Biochemist: The target is a phosphotyrosine protein phosphatase I domain-containing protein from a Syntrophobacteraceae bacterium.

Target sequence: MDEVQRKILFVCYGNACRSIMAEALARHYLGSSIQAASAGIAPLGHIPENTLLVLEELEVPSMGLHSKSIDAVPLDRFDCIINLSDMPLQAFIPRRFHDKVVDCHIQDPFGGSLDTYRKTRDLIEQVITNKLSGW

Starting minibinder: QIRLEFRYRPRDEEEEEEEREEGRARGLRRFFSAFYLIRRYGRPRRVVIAFHPDEEELVLEVLRRMAEQLRRLGIDVEMRRIEQ

Backbone model:
Amino acid sequence: MDEVQRKILFVCYGNACRSIMAEALARHYLGSSIQAASAGIAPLGHIPENTLLVLEELEVPSMGLHSKSIDAVPLDRFDCIINLSDMPLQAFIPRRFHDKVVDCHIQDPFGGSLDTYRKTRDLIEQVITNKLSGW
Amino acid sequence: QIRLEFRYRPRDEEEEEEEREEGRARGLRRFFSAFYLIRRYGRPRRVVIAFHPDEEELVLEVLRRMAEQLRRLGIDVEMRRIEQ
């Protein structure tokens, strides 16, 4: 019996740092078992250089990633919505999707040093490889 | 001083529940965008977050968390009930 590939949406504030890293790392480590995407509550509209740099340091591909709004994403197609922000994501989406939300707050690295971005990347990598791999 | 006011009212009373939920969520995201810009790029001395007392608790929780984050940046934040 074939396993159903899970569809996971990562959400943060701007879809520029945390959720971009999560999408990239999930594709890289779990791409044979999940389909990953990302979105933002208030999209920044571009991906900061430091986000791309810390992914490149681990040779994690970032091609095709871009900053986008939750409005641009068909929420009904996802099995799980992972909230990387410290806001109650449920307030920002229709009630019918609330039971898909899993909170996993990661501190926003925006405005921080490159080392802050590295620490954020490493935390997200741990979530991806340790907690989501058995999904 | 910057005033951020959130009050969602359906355009018509006959709107379906699903449409109202989606409109409220979109309105709150637009409101959040203004807050996010202030947090990232602006540093006003004072912000007033205006709200209607009948808003859902989940919305009020978002507004309280916004106020907390702005206060951590040293901004004077007042949460103000909108008069009827």
């Amino acid at each position: 019996m074939d396993e159903v590939q899970r569809k996971i949406l990562f959400v943060c504030y701007g879809n520029a740092c945390r959720s971009i890293m999560a999408e990239a790392l999930a594709r890289h480590y779990l791409g044979s078992s999940i389909q990953a995407a990302s979105a933002g509550i208030a999209p920044l509209g571009h991906i900061p250089e430091n986000t791309l740099l810390v992914l490149e340091e681990l040779e994690v591909p970032s091609m095709g990633l871009h900053s986008k709004s939750i409005d641009a994403v068909p929420l009904d197609r996802f099995d799980c919505i992972i909230n990387l922000s410290d806001m109650p994501l449920q307030a920002f989406i229709p009630r019918r999707f609330h039971d898909k939300v899993v909170d996993c707050h990661i501190q926003d690295p925006f405005g921080g040093s490159l080392d802050t971005y590295r620490k954020t990347r490493d935390l997200i990598e741990q979530v991806i490889t340790n907690k989501l791999s058995g999904w | 001083q910057i005033r951020l006011e959130f009050r969602y009212r359906p355009r018509d009373e006959e709107e379906e529940e699903e449409e109202r939920e989606e409109g409220r969520a979109r309105g709150l995201r637009r409101f959040f965008s203004a807050f996010y810009l202030i947090r990232r790029y602006g540093r006003p001395r004072r912000v007033v977050i205006a709200f209607h007392p009948d808003e859902e608790e989940l919305v009020l929780e978002v507004l309280r968390r916004m106020a907390e984050q702005l206060r951590r940046l040293g901004i004077d934040v007042e949460m103000r009930r909108i008069e009827q």

Structural biologist: Nothing here is measured; every structure and every effect on binding is a model's prediction.

Biochemist: The first round swaps binder Glu22 to Lys, Leu28 to Ile, Arg29 to His and Arg40 to Glu. On the target, Glu22 pairs with Arg96, Leu28 rests on Ala91 and Phe92, Arg29 holds Asp71 and Phe92, and Arg40 meets Leu44 and Phe110. Tell me if this compromises predicted binding.

Structural biologist: Yes, severely, and no reliable complex emerges. Lys22 may repel target Arg96, and His29 is probably too short to reach target Asp71. The starting design remains our reference, the basis for every round until a variant beats it.

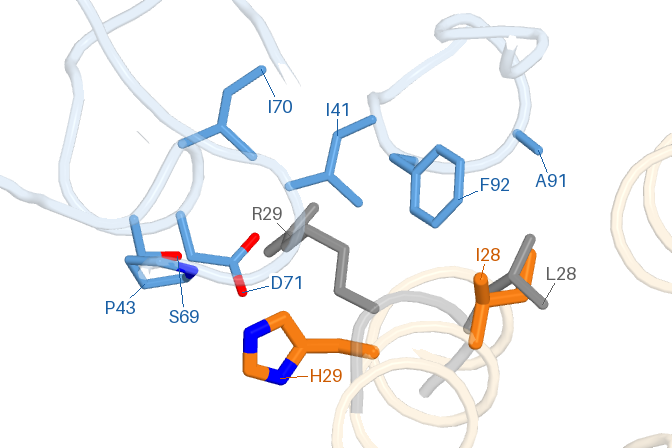
Binder Arg29 to His and Leu28 to Ile near target Asp71, Ala91 and Phe92, with old side chains gray, new ones orange and target residues blue. Here and below, any dashes link polar atoms that lie close in one sampled model; the text follows the consensus of the predictions, so the two can differ.

Biochemist: Any predicted penalty from Leu28 to Arg with Arg40 to Gln, at those same hydrophobic contacts?

Structural biologist: Yes, a large one. Arg28 keeps target Phe92 and hydrogen-bonds to the Ala91 backbone, while Gln40 keeps target Phe110 but loses Leu44. The new bond probably cannot repay the lost nonpolar contact.

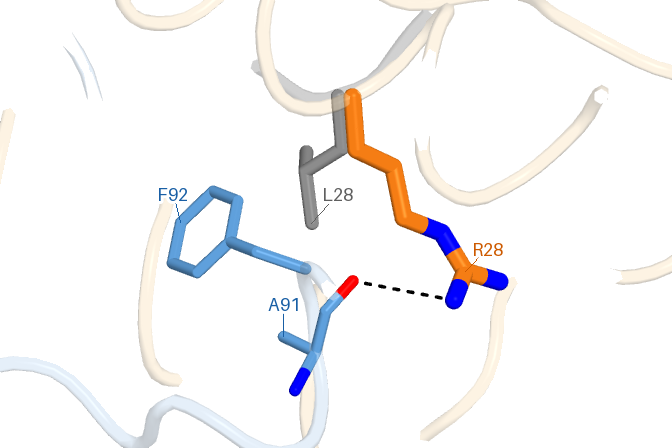
Binder Leu28 to Arg beside target Ala91 and Phe92.

Biochemist: Next come Glu22 to Arg and Leu58 to Met. Glu22 touches target Pro94 as well as Arg96; Leu58, on the second helix, covers target Pro88, Gln90 and Ala91. What is the predicted impact?

Structural biologist: Binding strength falls sharply, and the binder's placement becomes uncertain. A positive charge again replaces the partner of target Arg96, a plausible cause, though methionine may contribute.

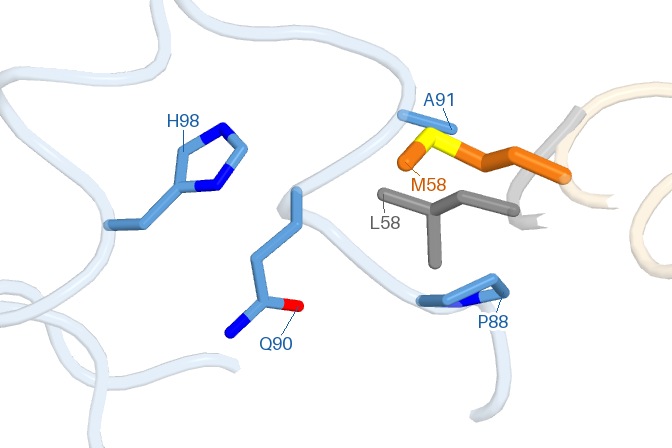
Binder Leu58 to Met near target Pro88, Gln90 and Ala91.

Biochemist: Is predicted binding lost with Phe35 to Met and Arg40 to Gln? Phe35 lies against target Met87.

Structural biologist: Yes, it declines steeply. Neither new residue keeps a lasting contact, although binder Glu17 gains a salt bridge to target Arg95. Both Gln40 variants fare badly, which suggests arginine's reach matters, but neither isolates that swap.

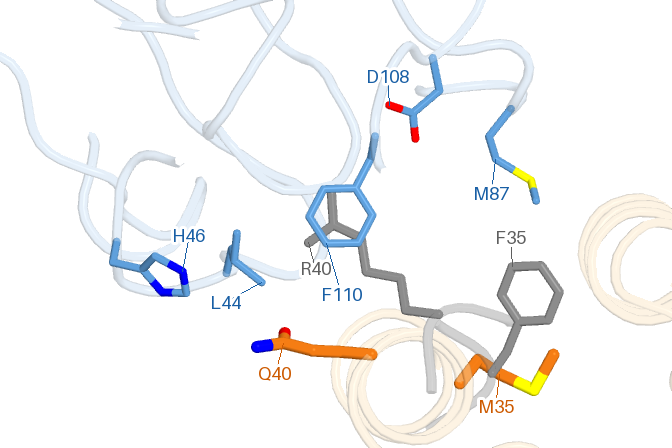
Binder Arg40 to Gln and Phe35 to Met near target Leu44, Met87 and Phe110.

Biochemist: Now Glu18 to Arg, Ala25 to Gly, Gly27 to Arg and Phe32 to Leu. On the target, Glu18 pairs with Arg96, Ala25 touches Phe92 and Ile93, and Phe32 nestles among Tyr13, Ile41, Ala42, Met87 and Phe92. Gly27 has no partner. Does this compromise modelled binding?

Structural biologist: Yes, badly. Neither arginine engages, Gly25 only grazes the surface, and target Arg96 loses its salt bridges. Leu32 keeps just target Tyr13 and Phe92, so it probably underfills the hydrophobic site.

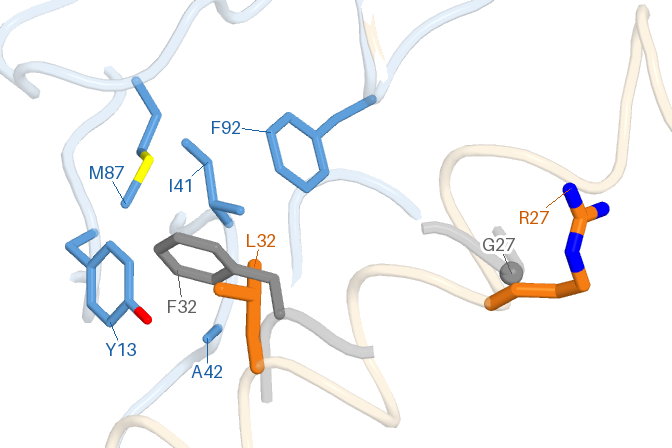
Binder Phe32 to Leu and Gly27 to Arg, with target Tyr13, Ile41, Met87 and Phe92.

Biochemist: Any expected penalty from Glu22 to Ala and Val62 to Trp? Glu22 has its salt bridge, and Val62 sits against target Pro88 and Phe92.

Structural biologist: A heavy one, with no trustworthy binding arrangement. Alanine cannot pair with target Arg96, and tryptophan may be too bulky for valine's space.

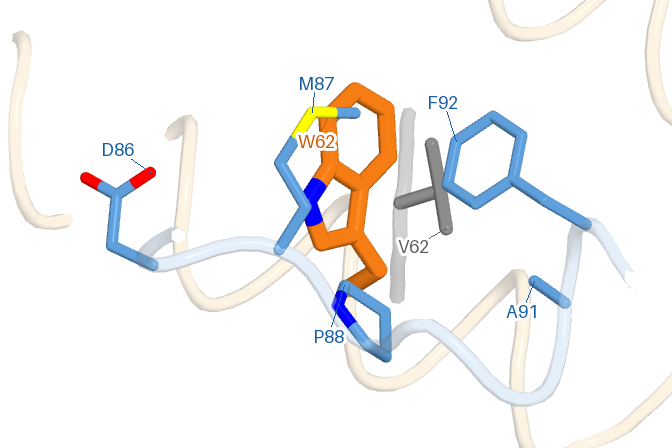
Binder Val62 to Trp near target Pro88 and Phe92.

Biochemist: Identify the predicted impact of Glu18 to Lys and Leu58 to Arg, which replace a partner of target Arg96 and the leucine over target Pro88, Gln90 and Ala91.

Structural biologist: Binding strength decreases, though less drastically than in earlier rounds. Lys18 still touches target Arg96, now placing like charges together, and Arg58 keeps target Gln90 and Ala91 but loses Pro88. Repulsion and poorer packing could both contribute.

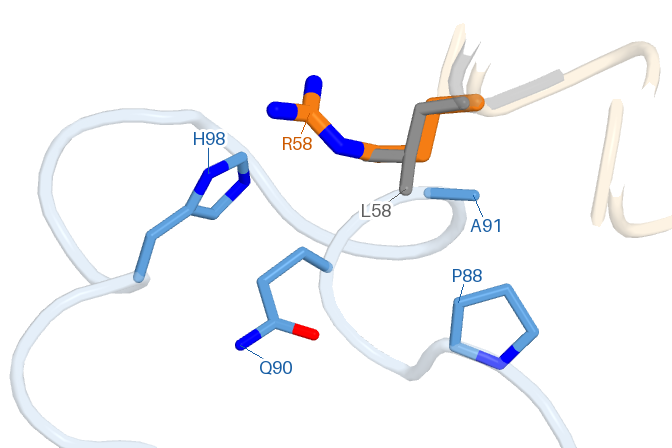
Binder Leu58 to Arg near target Pro88, Gln90 and Ala91.

Biochemist: Take Ala25 to Thr, Arg29 to Gln, Arg39 to Gln and Val62 to Ile. Ala25 and Val62 flank target Phe92, Arg29 pairs with target Asp71, and Arg39 touches target Tyr13 and pairs with Asp108. Is binding lost in the prediction?

Structural biologist: Yes, it drops a long way, and the model cannot settle on a complex. Neutral glutamines cannot form those salt bridges, and the larger branched residues may crowd target Phe92.

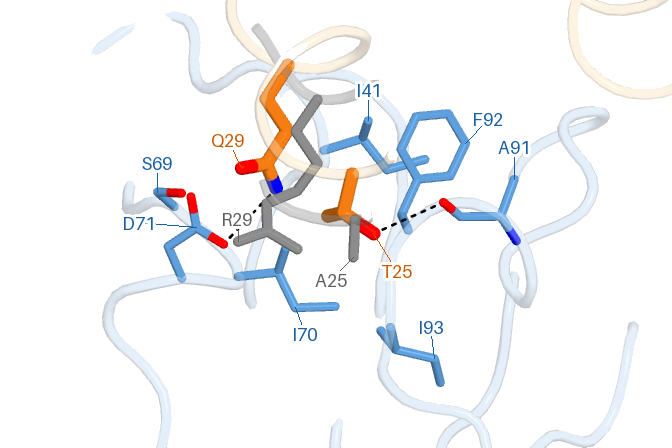
Binder Arg29 to Gln and Ala25 to Thr near target Asp71, Phe92 and Ile93.

Biochemist: Next are Tyr36 to Met and Arg65 to Lys. Tyr36 contacts target Tyr13 and Gly14; Arg65 lies along target Met87 and Pro88 and hydrogen-bonds to the Asp86 backbone. Tell me if these compromise predicted binding.

Structural biologist: They don't; they strengthen it, and this becomes the reference. Met36 keeps target Tyr13, and Lys65 keeps target Met87 and Pro88 without the hydrogen bond. Binder Gln69 now leans against target Tyr13, while binder Phe35 leaves target Met87. Slimmer side chains may seat more easily, but the contacts don't clearly explain the gain.

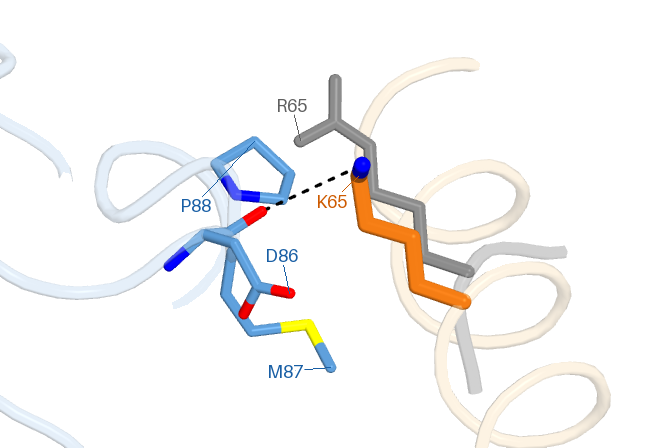
Binder Arg65 to Lys beside target Asp86, Met87 and Pro88.

Biochemist: Any computed penalty from Leu28 to Lys, Arg40 to Asn, Tyr41 to Arg and Glu56 to Asn? On the target, Leu28 covers Ala91 and Phe92, Arg40 meets Leu44 and Phe110, Tyr41 brushes Leu44, and Glu56, in a binder loop, pairs with Arg95.

Structural biologist: Yes, a large one, leaving the docking unresolved. Likely costs include putting a charge on the target's Phe92 patch and removing an acidic partner of its Arg95.

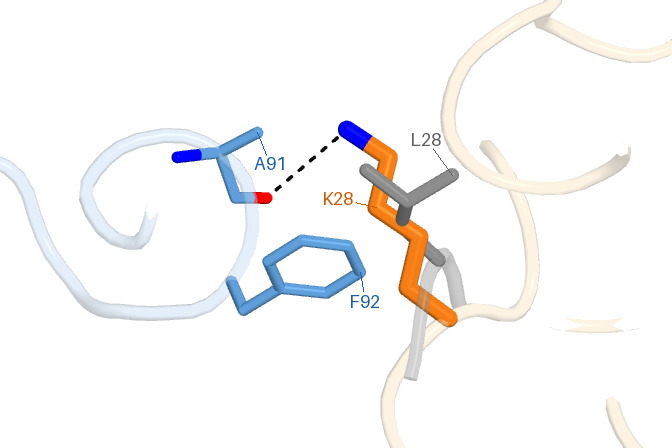
Binder Leu28 to Lys beside target Ala91 and Phe92.

Biochemist: What is the predicted impact of Glu22 to Ala, Ser33 to Ala, Glu56 to Arg and Val62 to Arg? The glutamates pair with target Arg96 and Arg95, Ser33 skims target Ala42, and Val62 meets target Pro88 and Phe92.

Structural biologist: Binding strength decreases greatly, with no dependable geometry. The basic patch loses acidic partners and may repel Arg56, while Arg62 would bring bulk and charge to a nonpolar spot.

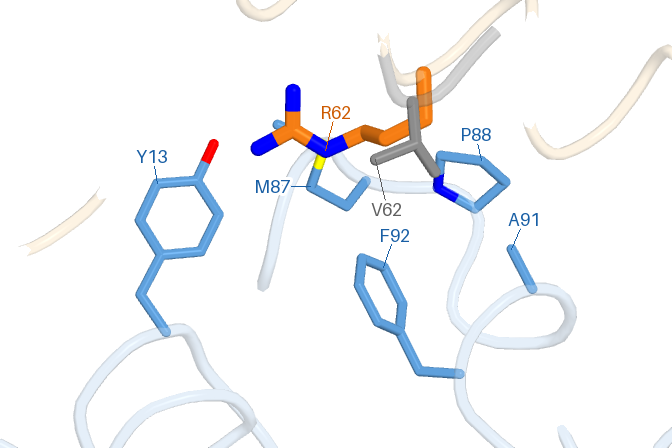
Binder Val62 to Arg, overlaid on the reference's pose, near target Pro88 and Phe92.

Biochemist: Is modelled binding lost with Glu22 to Leu, Ala25 to Lys, Leu28 to Met and Glu56 to Ile? The glutamates face target Arg96 and Arg95; Ala25 and Leu28 share target Phe92.

Structural biologist: Yes, it declines. Lys25 keeps target Phe92 and Ile93 and adds a salt bridge to Asp71. But Leu22 and Ile56 lose touch with the target, and Met28 gives up target Ala91. Those losses seem to outweigh the new pairing.

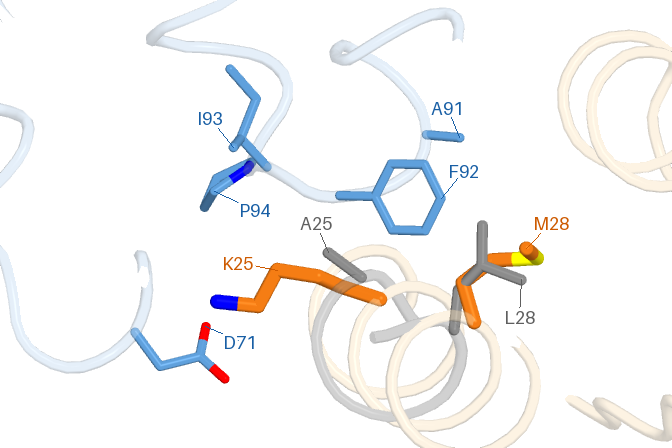
Binder Ala25 to Lys and Leu28 to Met near target Asp71, Ala91 and Phe92.

Biochemist: Tell me if Phe32 to Val and Tyr41 to Pro compromise predicted binding. Phe32 fills the site between target Tyr13 and Phe92; Tyr41 only grazes target Leu44.

Structural biologist: Yes, severely. Like leucine earlier, Val32 loses target Ile41, Ala42 and Met87, again suggesting an underfilled site, and proline may distort the helix. Binder Glu22 and Arg39 lose their salt bridges, although binder Arg24 gains hydrogen bonds to the target backbone.

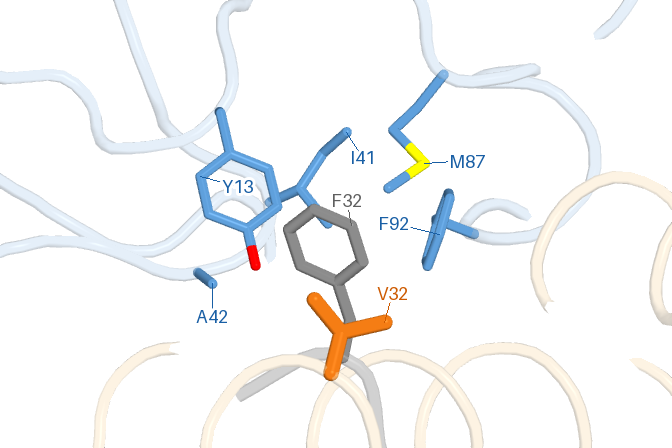
Binder Phe32 to Val among target Tyr13, Ile41, Ala42, Met87 and Phe92.

Biochemist: Any predicted penalty from Ser33 to Tyr, Leu58 to Phe, Val62 to Leu and Gln69 to Leu? Ser33 is near target Ala42, Leu58 and Val62 face the target's Pro88 to Phe92 stretch, and Gln69 hydrogen-bonds to target Tyr13.

Structural biologist: Yes, a steep one, and no convincing complex forms. The added bulk may hold the helices off the target, and Leu69 cannot make the hydrogen bond.

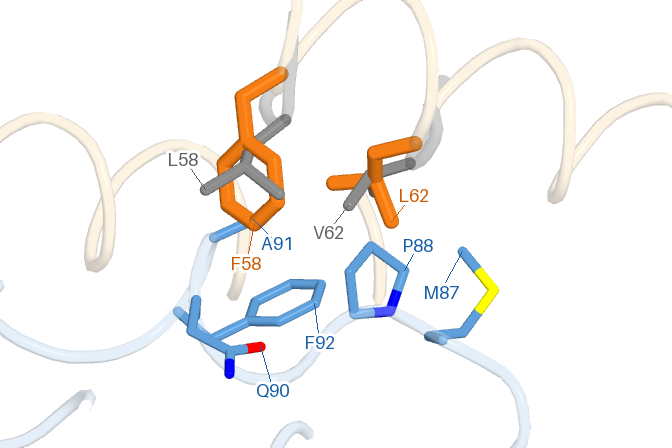
Binder Val62 to Leu and Leu58 to Phe near target Pro88, Ala91 and Phe92.

Biochemist: Identify the predicted impact of Ile2 to Val, Glu21 to Asp, Arg39 to Lys and Phe51 to Tyr. Ile2 and Phe51 are strand residues without target contacts. Glu21 grips target Arg95 by side chain and backbone; Arg39 meets target Tyr13 and Asp108.

Structural biologist: Binding strength increases, making this the reference. Asp21 keeps its hold on target Arg95 and adds Pro94, while binder Arg24 hydrogen-bonds to the backbone of target Gln90, Ala91 and Ile93. Lys39 loses the salt bridge and only brushes target Tyr13; Val2 and Tyr51 make no contact. The shorter acid may let the helix sit closer, though no swap is isolated.

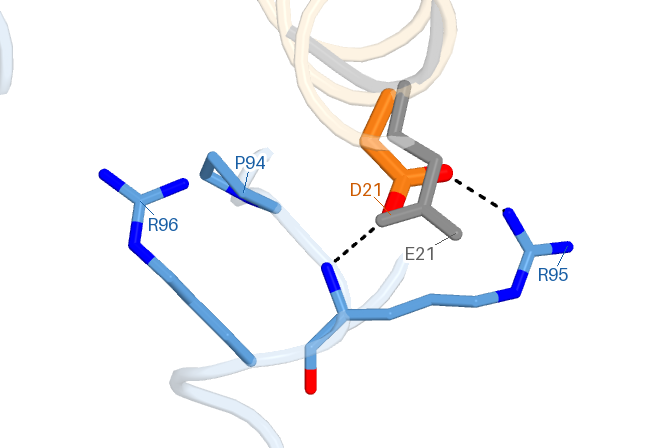
Binder Glu21 to Asp beside target Pro94, Arg95 and Arg96.

Biochemist: Is predicted binding lost with Ala25 to Ile and Pro44 to Ala? Ala25 touches target Phe92 and Ile93; Pro44 is a loop residue with no target partner.

Structural biologist: Yes, it declines. Ile25 adds target Pro94, but binder Arg24 loses its bond to target Gln90, and binder Arg29 leaves target Ile70. Extra bulk may displace these neighbours, or the loop may miss proline's rigidity.

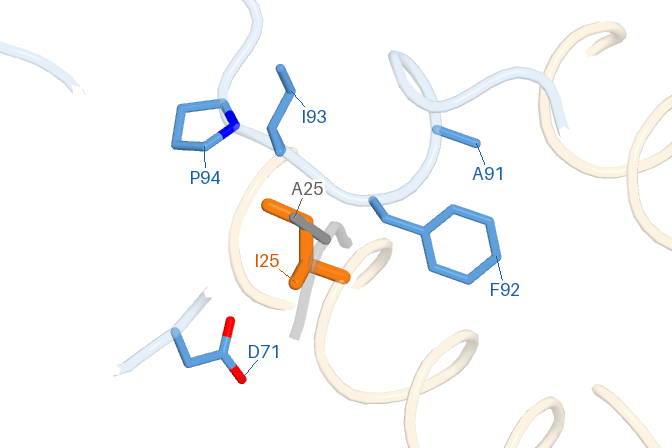
Binder Ala25 to Ile near target Phe92, Ile93 and Pro94.

Biochemist: Now Asp21 to Glu, Lys39 to Arg, Tyr51 to Phe and Lys65 to Arg, all restoring starting residues. On the target, Asp21 holds Pro94 and Arg95, Lys39 skims Tyr13, and Lys65 meets Met87 and Pro88; Tyr51 touches nothing. Does this compromise expected binding?

Structural biologist: Yes, it weakens. Arg39 regains target Asp108 and Arg65 the target Asp86 backbone, but Glu21 loses target Pro94 and the Arg95 backbone, and binder Arg24 loses its backbone bonds. The fit around target Arg95 appears to matter more than the restored contacts.

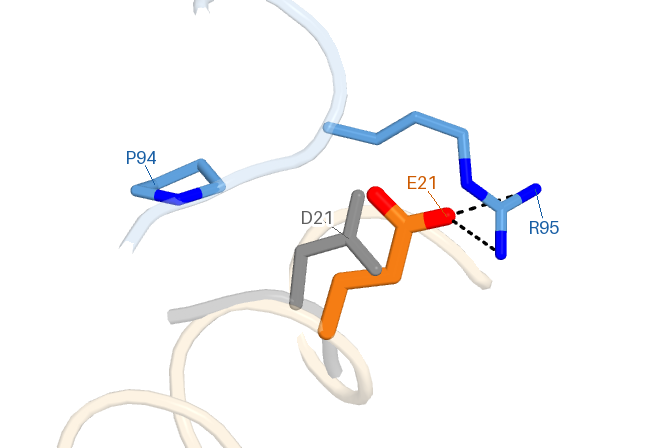
Binder Asp21 to Glu beside target Pro94 and Arg95.

Biochemist: Any predicted penalty from Ala25 to Gly, Leu28 to Arg, Phe32 to Arg and Ser33 to Ile? The first three surround target Phe92, and Ser33 grazes target Ala42.

Structural biologist: Yes, a large one, with no credible placement. The arginines would bury charge in the hydrophobic centre of the interface, and glycine may loosen the helix.

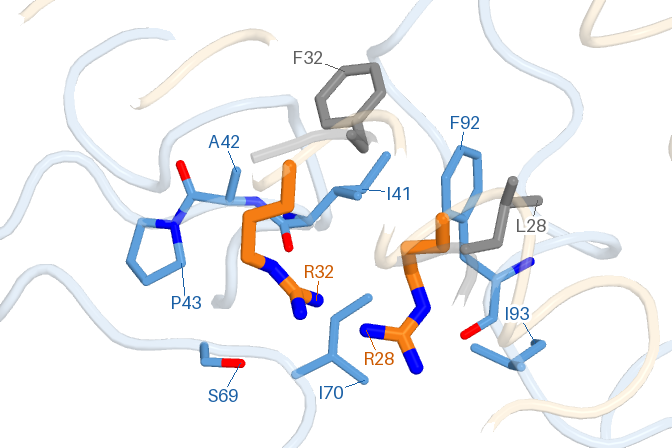
Binder Phe32 to Arg and Leu28 to Arg, overlaid on the reference's pose, near target Ile41, Ala42 and Phe92.

Biochemist: Which design comes out best overall?

Structural biologist: The one carrying Ile2 to Val, Glu21 to Asp, Tyr36 to Met, Arg39 to Lys, Phe51 to Tyr and Arg65 to Lys. It is predicted to bind far better than the start, with a confidently modelled interface.

Final sequence: QVRLEFRYRPRDEEEEEEERDEGRARGLRRFFSAFMLIKRYGRPRRVVIAYHPDEEELVLEVLRKMAEQLRRLGIDVEMRRIEQ

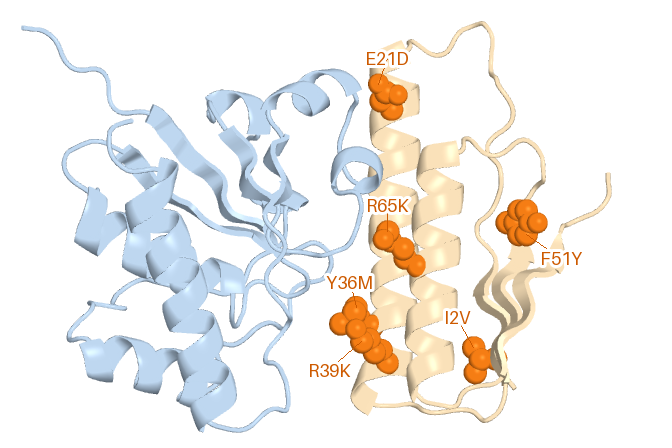
The final complex, with the target pale blue, the binder pale orange and side chains that differ from the start as orange spheres.

Biochemist: So what does this target want from a binder?

Structural biologist: Because the swaps come in groups, individual preferences are inferences. The predictions favor a snug hydrophobic cover for target Phe92: a small Ala25, Leu28, a compact Val62 and an aromatic Phe32 reaching target Tyr13, Ile41, Ala42 and Met87. Binder Leu58 extends that cover over target Gln90 and Ala91.

Around it, they favor acids at binder positions 18, 21, 22 and 56, facing target Arg95 and Arg96, with the short Asp at 21. Binder Arg29 pairs with target Asp71, Arg24 bonds to the target backbone, and Arg40 reaches target Phe110. Binder Met36 and Gln69 suit target Tyr13, and Lys65 suits target Met87 and Pro88, while the salt bridge to target Asp108 appears dispensable.

They disfavor shrinking binder Phe32, enlarging Ala25 or Val62, putting charge in the hydrophobic centre, and replacing the acids opposite the target's arginines with neutral or positive side chains.